A lone tryptophan near the end of the chain is the landmark of this site on TnpR, the resolvase of transposon Tn2501 from Pseudomonadota. All the structures and binding outcomes here are computational estimates, and none has been measured.

The target sequence is: MSRAFLYARVSTVEQTAENQIAEAKAAGFAIRPNRIITETISGSVAARQRPEFRRLLDRLEDGDVLVVTKLDRLGRSALDVRATVDALASLGVRLHCLALGGVDLTSWTPALTL

The starting minibinder, 92 residues long, is: SLFKRRGQRLLLRAVQRFKRAVRNVETVDELLEKQDEADRELGRILKRYGLPPPEFMPPLLQYADVKFRVRDVLEAREARRGGRAGGRRAAQ

Predicted structure:
Amino acid sequence: MSRAFLYARVSTVEQTAENQIAEAKAAGFAIRPNRIITETISGSVAARQRPEFRRLLDRLEDGDVLVVTKLDRLGRSALDVRATVDALASLGVRLHCLALGGVDLTSWTPALTL
Amino acid sequence: SLFKRRGQRLLLRAVQRFKRAVRNVETVDELLEKQDEADRELGRILKRYGLPPPEFMPPLLQYADVKFRVRDVLEAREARRGGRAGGRRAAQ
């Protein structure tokens, strides 16, 4: 059975990841507590510069599933989001964005070319 | 195929509706309301087609670009008005 991770970014320390966790559970993702990655950081920080997101990328392996609630968890701009999706696809990680129907967004990424 | 091209057109129409809806928003909270509406519409279309084919990427990237650009403008306006702590949420 594949490993499923949730990345829950919030902008203030008084916000919690609880709503994002509940949304993932309601969508049918069974995510173990040690695979729930939370980070309090501004959405305007590029995904590569988010410490917990970087650690998560280093941890992810082929066949893993990553869940986020909204696109802004994946980057600060459309280009940043595209780069993040491409990186996840290149790792063999499936990405589900719950706000956009919960479908796997990595299926749209073409093979990498240089 | 006609099936995938129809989905792409529906996504583009949803993105155009979002673009019109955010033309006159004045706050990040208003943007988030319009964004939630657009997310639901786009999500409904995407679920009907299951696994999104590559043809669905351009409309979704256009949606993201509009969303992030409008957010950046609104956050910059709020910063100019005095940069008050509290009561301002630029979280999304």

That tryptophan is target W108, and the binder meets it with M57 and L60 from helix 3. Further along that helix, binder L61 rests against target R82, A64 against target A78, and F68 among target D72, R76, S77, A78 and V81. Binder helix 2 lays D39, L42 and L46 along target A99, L100 and V103, while its D36 forms a salt bridge with target K70. Each trial mutates the best design so far, the parent, and is compared with it.

Trial 1, G43Q in binder helix 2, is predicted to be severely damaging. The glycine only grazes target L100 and G101, and with glutamine there the binder cannot be placed reliably on the target. A plausible inference is that the helix passes too close to this target loop to accommodate a long, polar side chain.

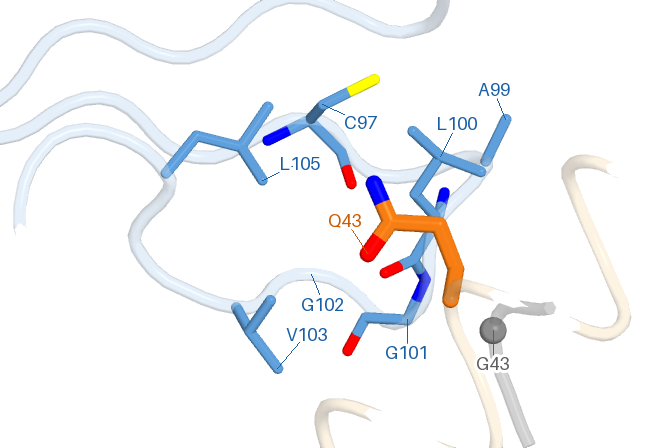
G43Q laid onto the parent's pose, with the old residue in gray, the new one in orange and target residues, including L100 and G101, in blue. These views use one predicted model apiece and draw its polar contacts as dashes; some don't hold up in repeat predictions, and the text doesn't count them.

Trial 2 combines P54R and F68E, both in helix 3, and predicted binding is far weaker. Binder P54 has only a glancing contact with target W108, whereas F68 covers the patch from target D72 to V81. The variant yields no trustworthy complex. Replacing an aromatic ring with a carboxylate beside the acidic D72 looks unfavorable, but this pair cannot show how much each mutation costs.

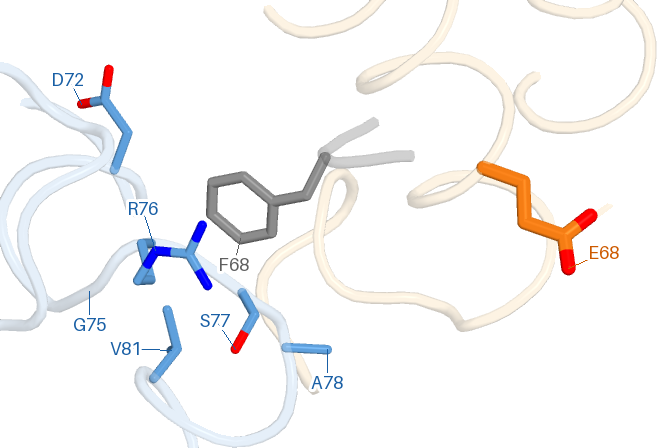
F68E laid onto the parent's pose, beside target D72, R76, S77, A78 and V81.

Trial 3, P52V, is predicted to improve binding. In the loop between binder helices 2 and 3, the proline touches target V103 and makes a backbone hydrogen bond to target S107. Valine keeps both interactions, adds contact with target W108 and forms a main-chain hydrogen bond with that residue. Unlike proline, valine has a backbone NH and no ring restraining its backbone, which may let the loop settle against the tryptophan. P52V is carried forward.

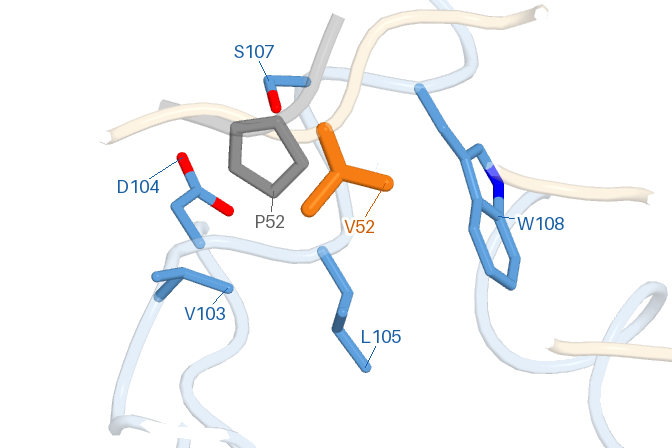
P52V with target V103, L105, S107 and W108.

Trial 4 makes P53A in the same loop, and it is predicted to impair binding. Proline and alanine both just brush target W108, so the contacts do not explain the loss. A less rigid loop is one possibility. The parent is unchanged.

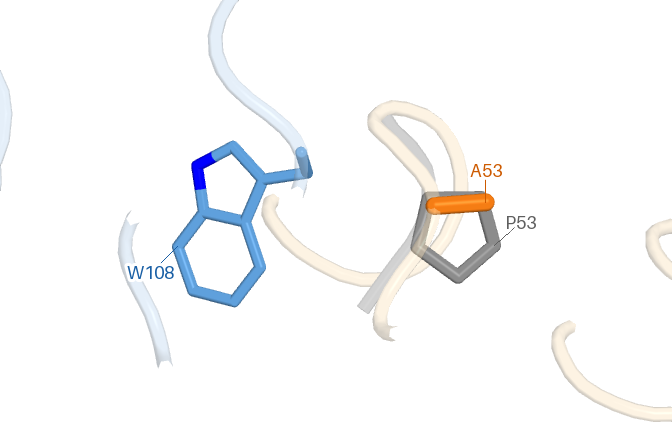
P53A next to target W108.

In trial 5, A91R is predicted to be tolerated, with no real gain. This alanine in the binder's C-terminal tail skims target Q15, and the arginine finds no lasting partner. There seems to be little to lose here, and the mutation is not kept.

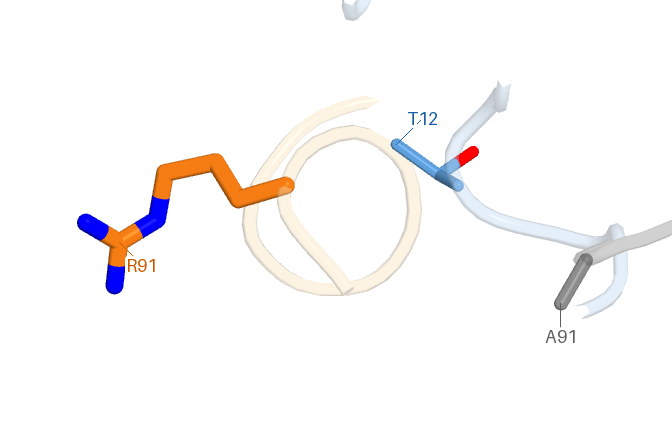
A91R near target T12, with the parent laid onto the variant's pose.

Trial 6, F68L, makes predicted binding much weaker. Leucine still reaches target D72, R76 and S77 but gives up A78 and V81. The binder shifts: its D39 gains a salt bridge to target K70, its L61 reaches target V81, and its D65 replaces A64 against target A78. Those additions do not compensate. Hydrophobicity alone appears insufficient at position 68, where the longer, flat ring can span the whole patch.

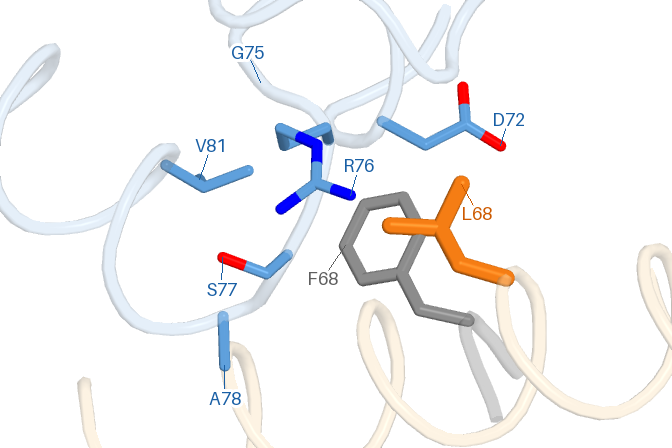
F68L among target D72, R76, S77, A78 and V81.

Trial 7, F68Y, is predicted to be strongly damaging. Tyrosine retains the contacts with target D72, R76 and S77 and hydrogen bonds to the backbone of target G75, but the binder moves and the ring loses A78 and V81. Accommodating the hydroxyl may draw the ring away from the nonpolar part of the patch.

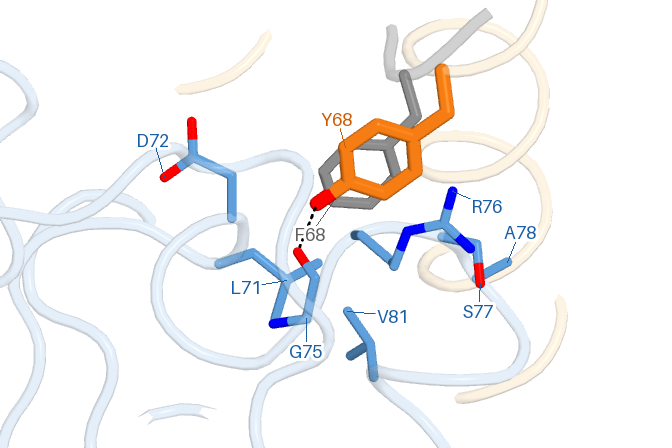
F68Y with target D72, G75, R76, S77, A78 and V81.

Trial 8 pairs G43A with P53A, and the combination is predicted to be advantageous. Binder A43 now sits against target L100, which glycine hardly reached, while A53 stays at the fringe of target W108. As the pose adjusts, binder Q35 hydrogen bonds to target D72, D39 pairs with target K70, and L60 meets target L100. Binder V52 loses its backbone hydrogen bonds, and A64 leaves target A78.

This variant differs from that of trial 4 only by G43A, so the gain points to that mutation, at least alongside A53. A methyl group probably fills a gap too tight for glutamine. Both mutations enter the parent.

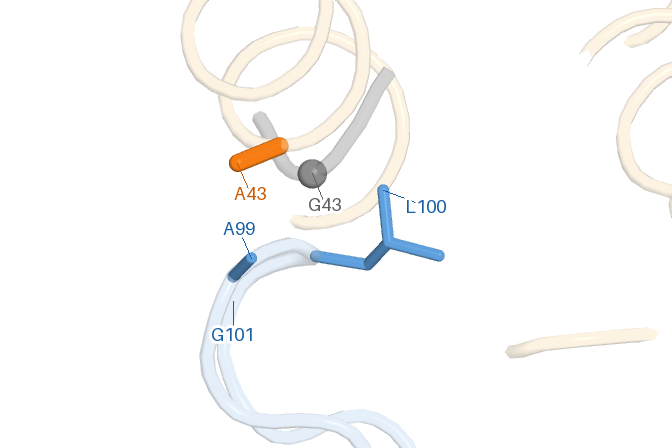
G43A facing target A99, L100 and G101.

Trial 9, D39V with F68N, is predicted to impair binding severely. In the parent, D39 on helix 2 forms a salt bridge with target K70 and touches target A99, while F68 covers its earlier patch plus target G75. No dependable binding mode emerges for the variant. It loses a charge pair and a broad nonpolar surface at once, and either or both could be responsible.

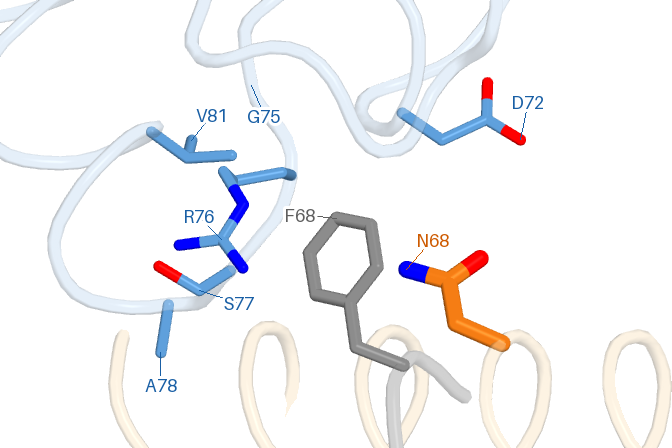
F68N with target D72, G75, R76, S77, A78 and V81.

With L61R in trial 10, predicted binding is far weaker. This helix 3 leucine lies against target R82, and the arginine variant has no convincing docked arrangement. Leucine can use the aliphatic stem of an arginine as a packing surface, whereas a second arginine presumably brings like charges together.

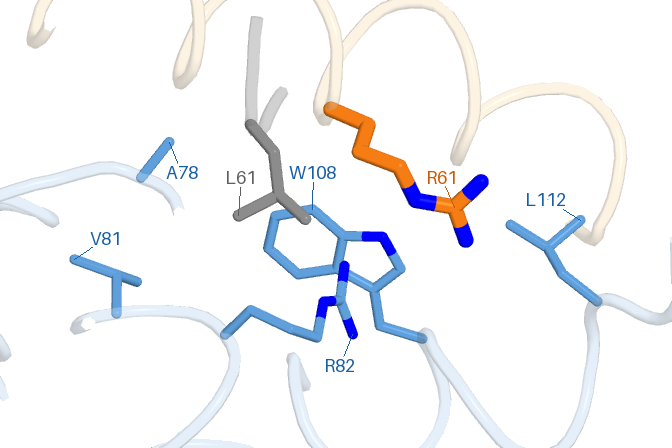
L61R near target A78, V81, R82 and W108.

Trial 11 introduces K67F in helix 3, and predicted binding is stronger. The lysine's salt bridge with target D72 gives way to a phenyl ring resting on the same residue. Binder Q35 gains a hydrogen bond to target K70 and A64 returns to target A78, while D39 loses its salt bridge with target K70. Salt bridges pay a price for shedding water, so covering this surface may be worth more than pairing its charge, though the rearranged contacts could also contribute. K67F joins the parent.

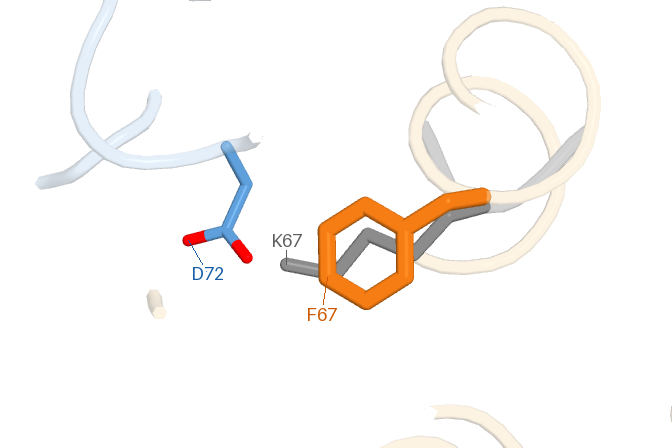
K67F beside target D72.

Trial 12 applies A91R to this parent, and predicted binding is essentially unchanged. Here the backbone of binder A91 hydrogen bonds to target S11 and to the backbone of target G43. Arginine holds no consistent contact, and binder A90 also lets go of target S11. Since these losses make so little difference, the tail contacts probably contribute little. Alanine stays.

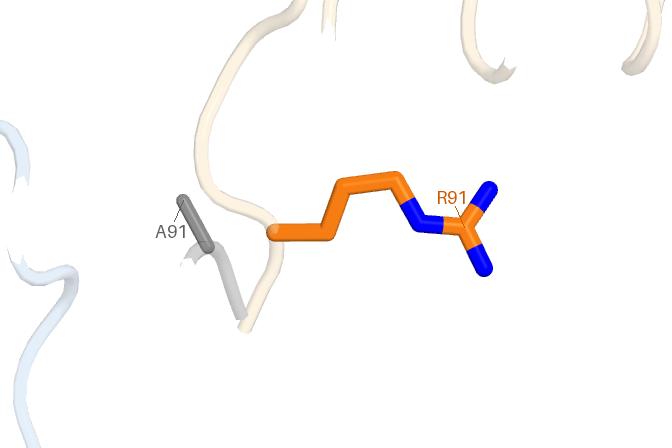
A91R with the parent laid onto the variant's pose and no target residue near enough to draw.

Trial 13, A64V in helix 3, is predicted to be tolerated. Valine touches target A78 just as alanine does. Binder D39 regains its salt bridge with target K70 and D65 also reaches target A78, without a net benefit. The position seems to have room for a slightly larger side chain but no need for one, and the parent keeps A64.

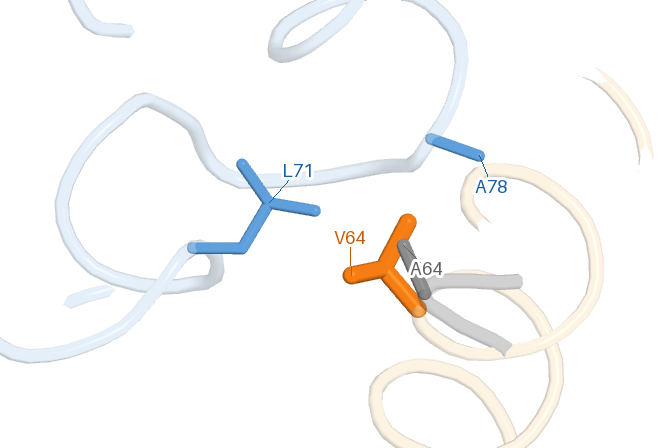
A64V with target L71 and A78.

Trial 14 combines F56T and A90L, which together are predicted to be neutral. Neither phenylalanine nor threonine at position 56 in helix 3 engages the target consistently. In the tail, A90 touches target S11 and S42, and leucine extends that footprint to target T40 and I41. Both mutations may matter little, or their effects may cancel. Neither is retained.

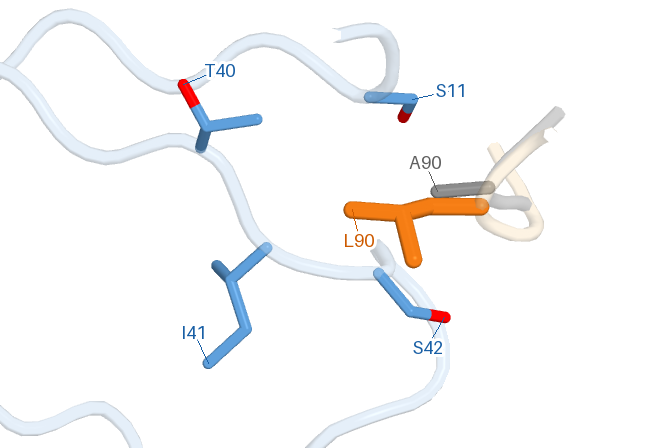
A90L against target S11, T40, I41 and S42.

Trial 15, A53L with F68Y, is predicted to be damaging. Leucine at 53 remains as marginal to target W108 as alanine. Tyrosine keeps all of the phenylalanine's contacts and adds hydrogen bonds to the backbones of target D72 and G75. Elsewhere, binder V52 gains contact with target L105 and a main-chain hydrogen bond with target W108, while binder R71 loses its hydrogen bond to the backbone of target G43. This trial alone cannot assign the loss to either mutation.

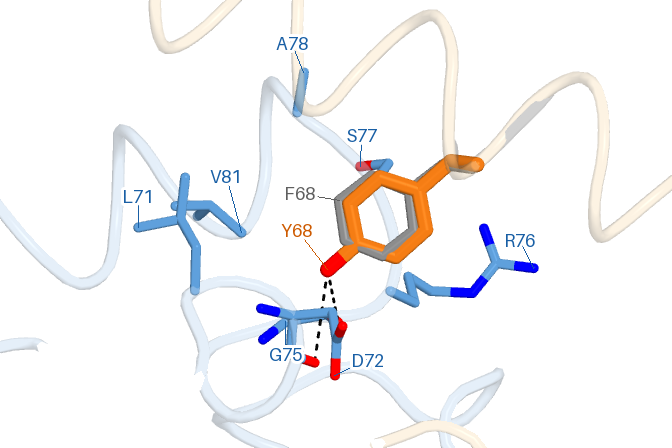
F68Y in the double mutant, with target D72, G75, R76, S77, A78 and V81.

Trial 16 makes F68Y alone in the same parent, and predicted binding is weaker. Again the ring keeps its contacts, tyrosine bonds to the backbones of target D72 and G75, and binder R71 loses its bond to target G43. F68Y is therefore enough to cause a loss without A53L. The penalty is milder than in trial 7, where the ring also slips off target A78 and V81. In each case, burying and positioning the hydroxyl may cost more than its hydrogen bonds return.

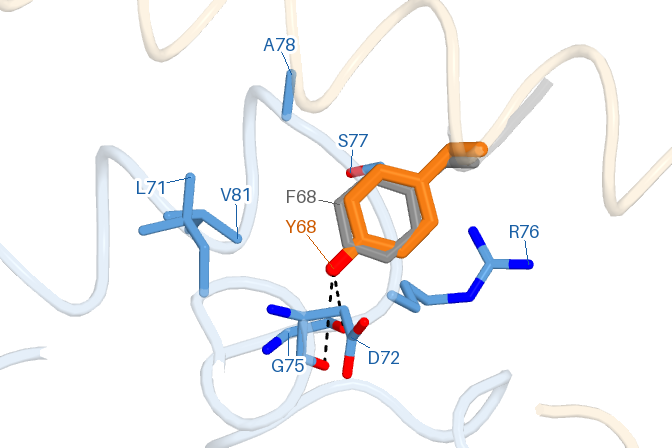
F68Y as a single mutation, with target D72, G75, R76, S77, A78 and V81.

The best design overall is the one from trial 11, carrying G43A, P52V, P53A and K67F. Its interface is modelled with confidence, and its predicted binding is far stronger than that of the starting design.

Its sequence is: SLFKRRGQRLLLRAVQRFKRAVRNVETVDELLEKQDEADRELARILKRYGLVAPEFMPPLLQYADVFFRVRDVLEAREARRGGRAGGRRAAQ

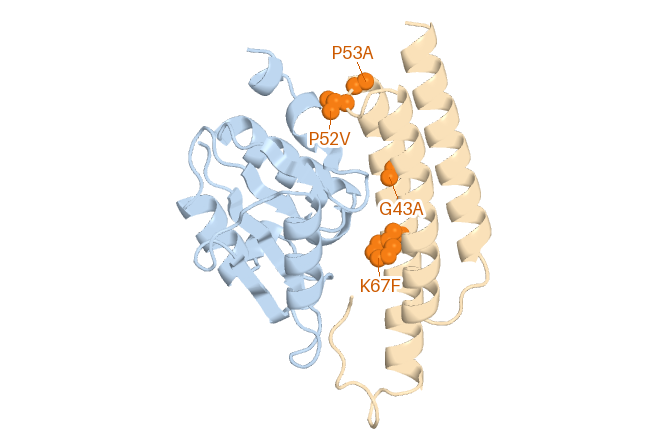
The whole final complex, with the target in pale blue, the binder in pale orange and the side chains of G43A, P52V, P53A and K67F as orange spheres.

Against this target, the predictions favor a largely nonpolar face on two helices. On helix 3, that means phenylalanine at 68, spanning target D72 to V81, with a second phenylalanine at 67 against target D72. Leucine at 61 suits target R82, alanine or valine at 64 suits target A78, and M57 and L60 cover target W108. On helix 2, they favor a small alanine at 43 against target L100, alongside L42 and L46. In the connecting loop they prefer valine to proline at 52, beside target S107 and W108. Binder Q35, D36, R71 and E75 supply polar contacts in the model, though no trial mutates them.

The predictions argue against a long polar side chain at 43, a positive charge at 61, P53A on its own, and replacing F68, even with leucine or tyrosine. The tail mutations bring no predicted gain, and extra hydrogen bonds at position 68 do not make up for losing the plain phenyl ring.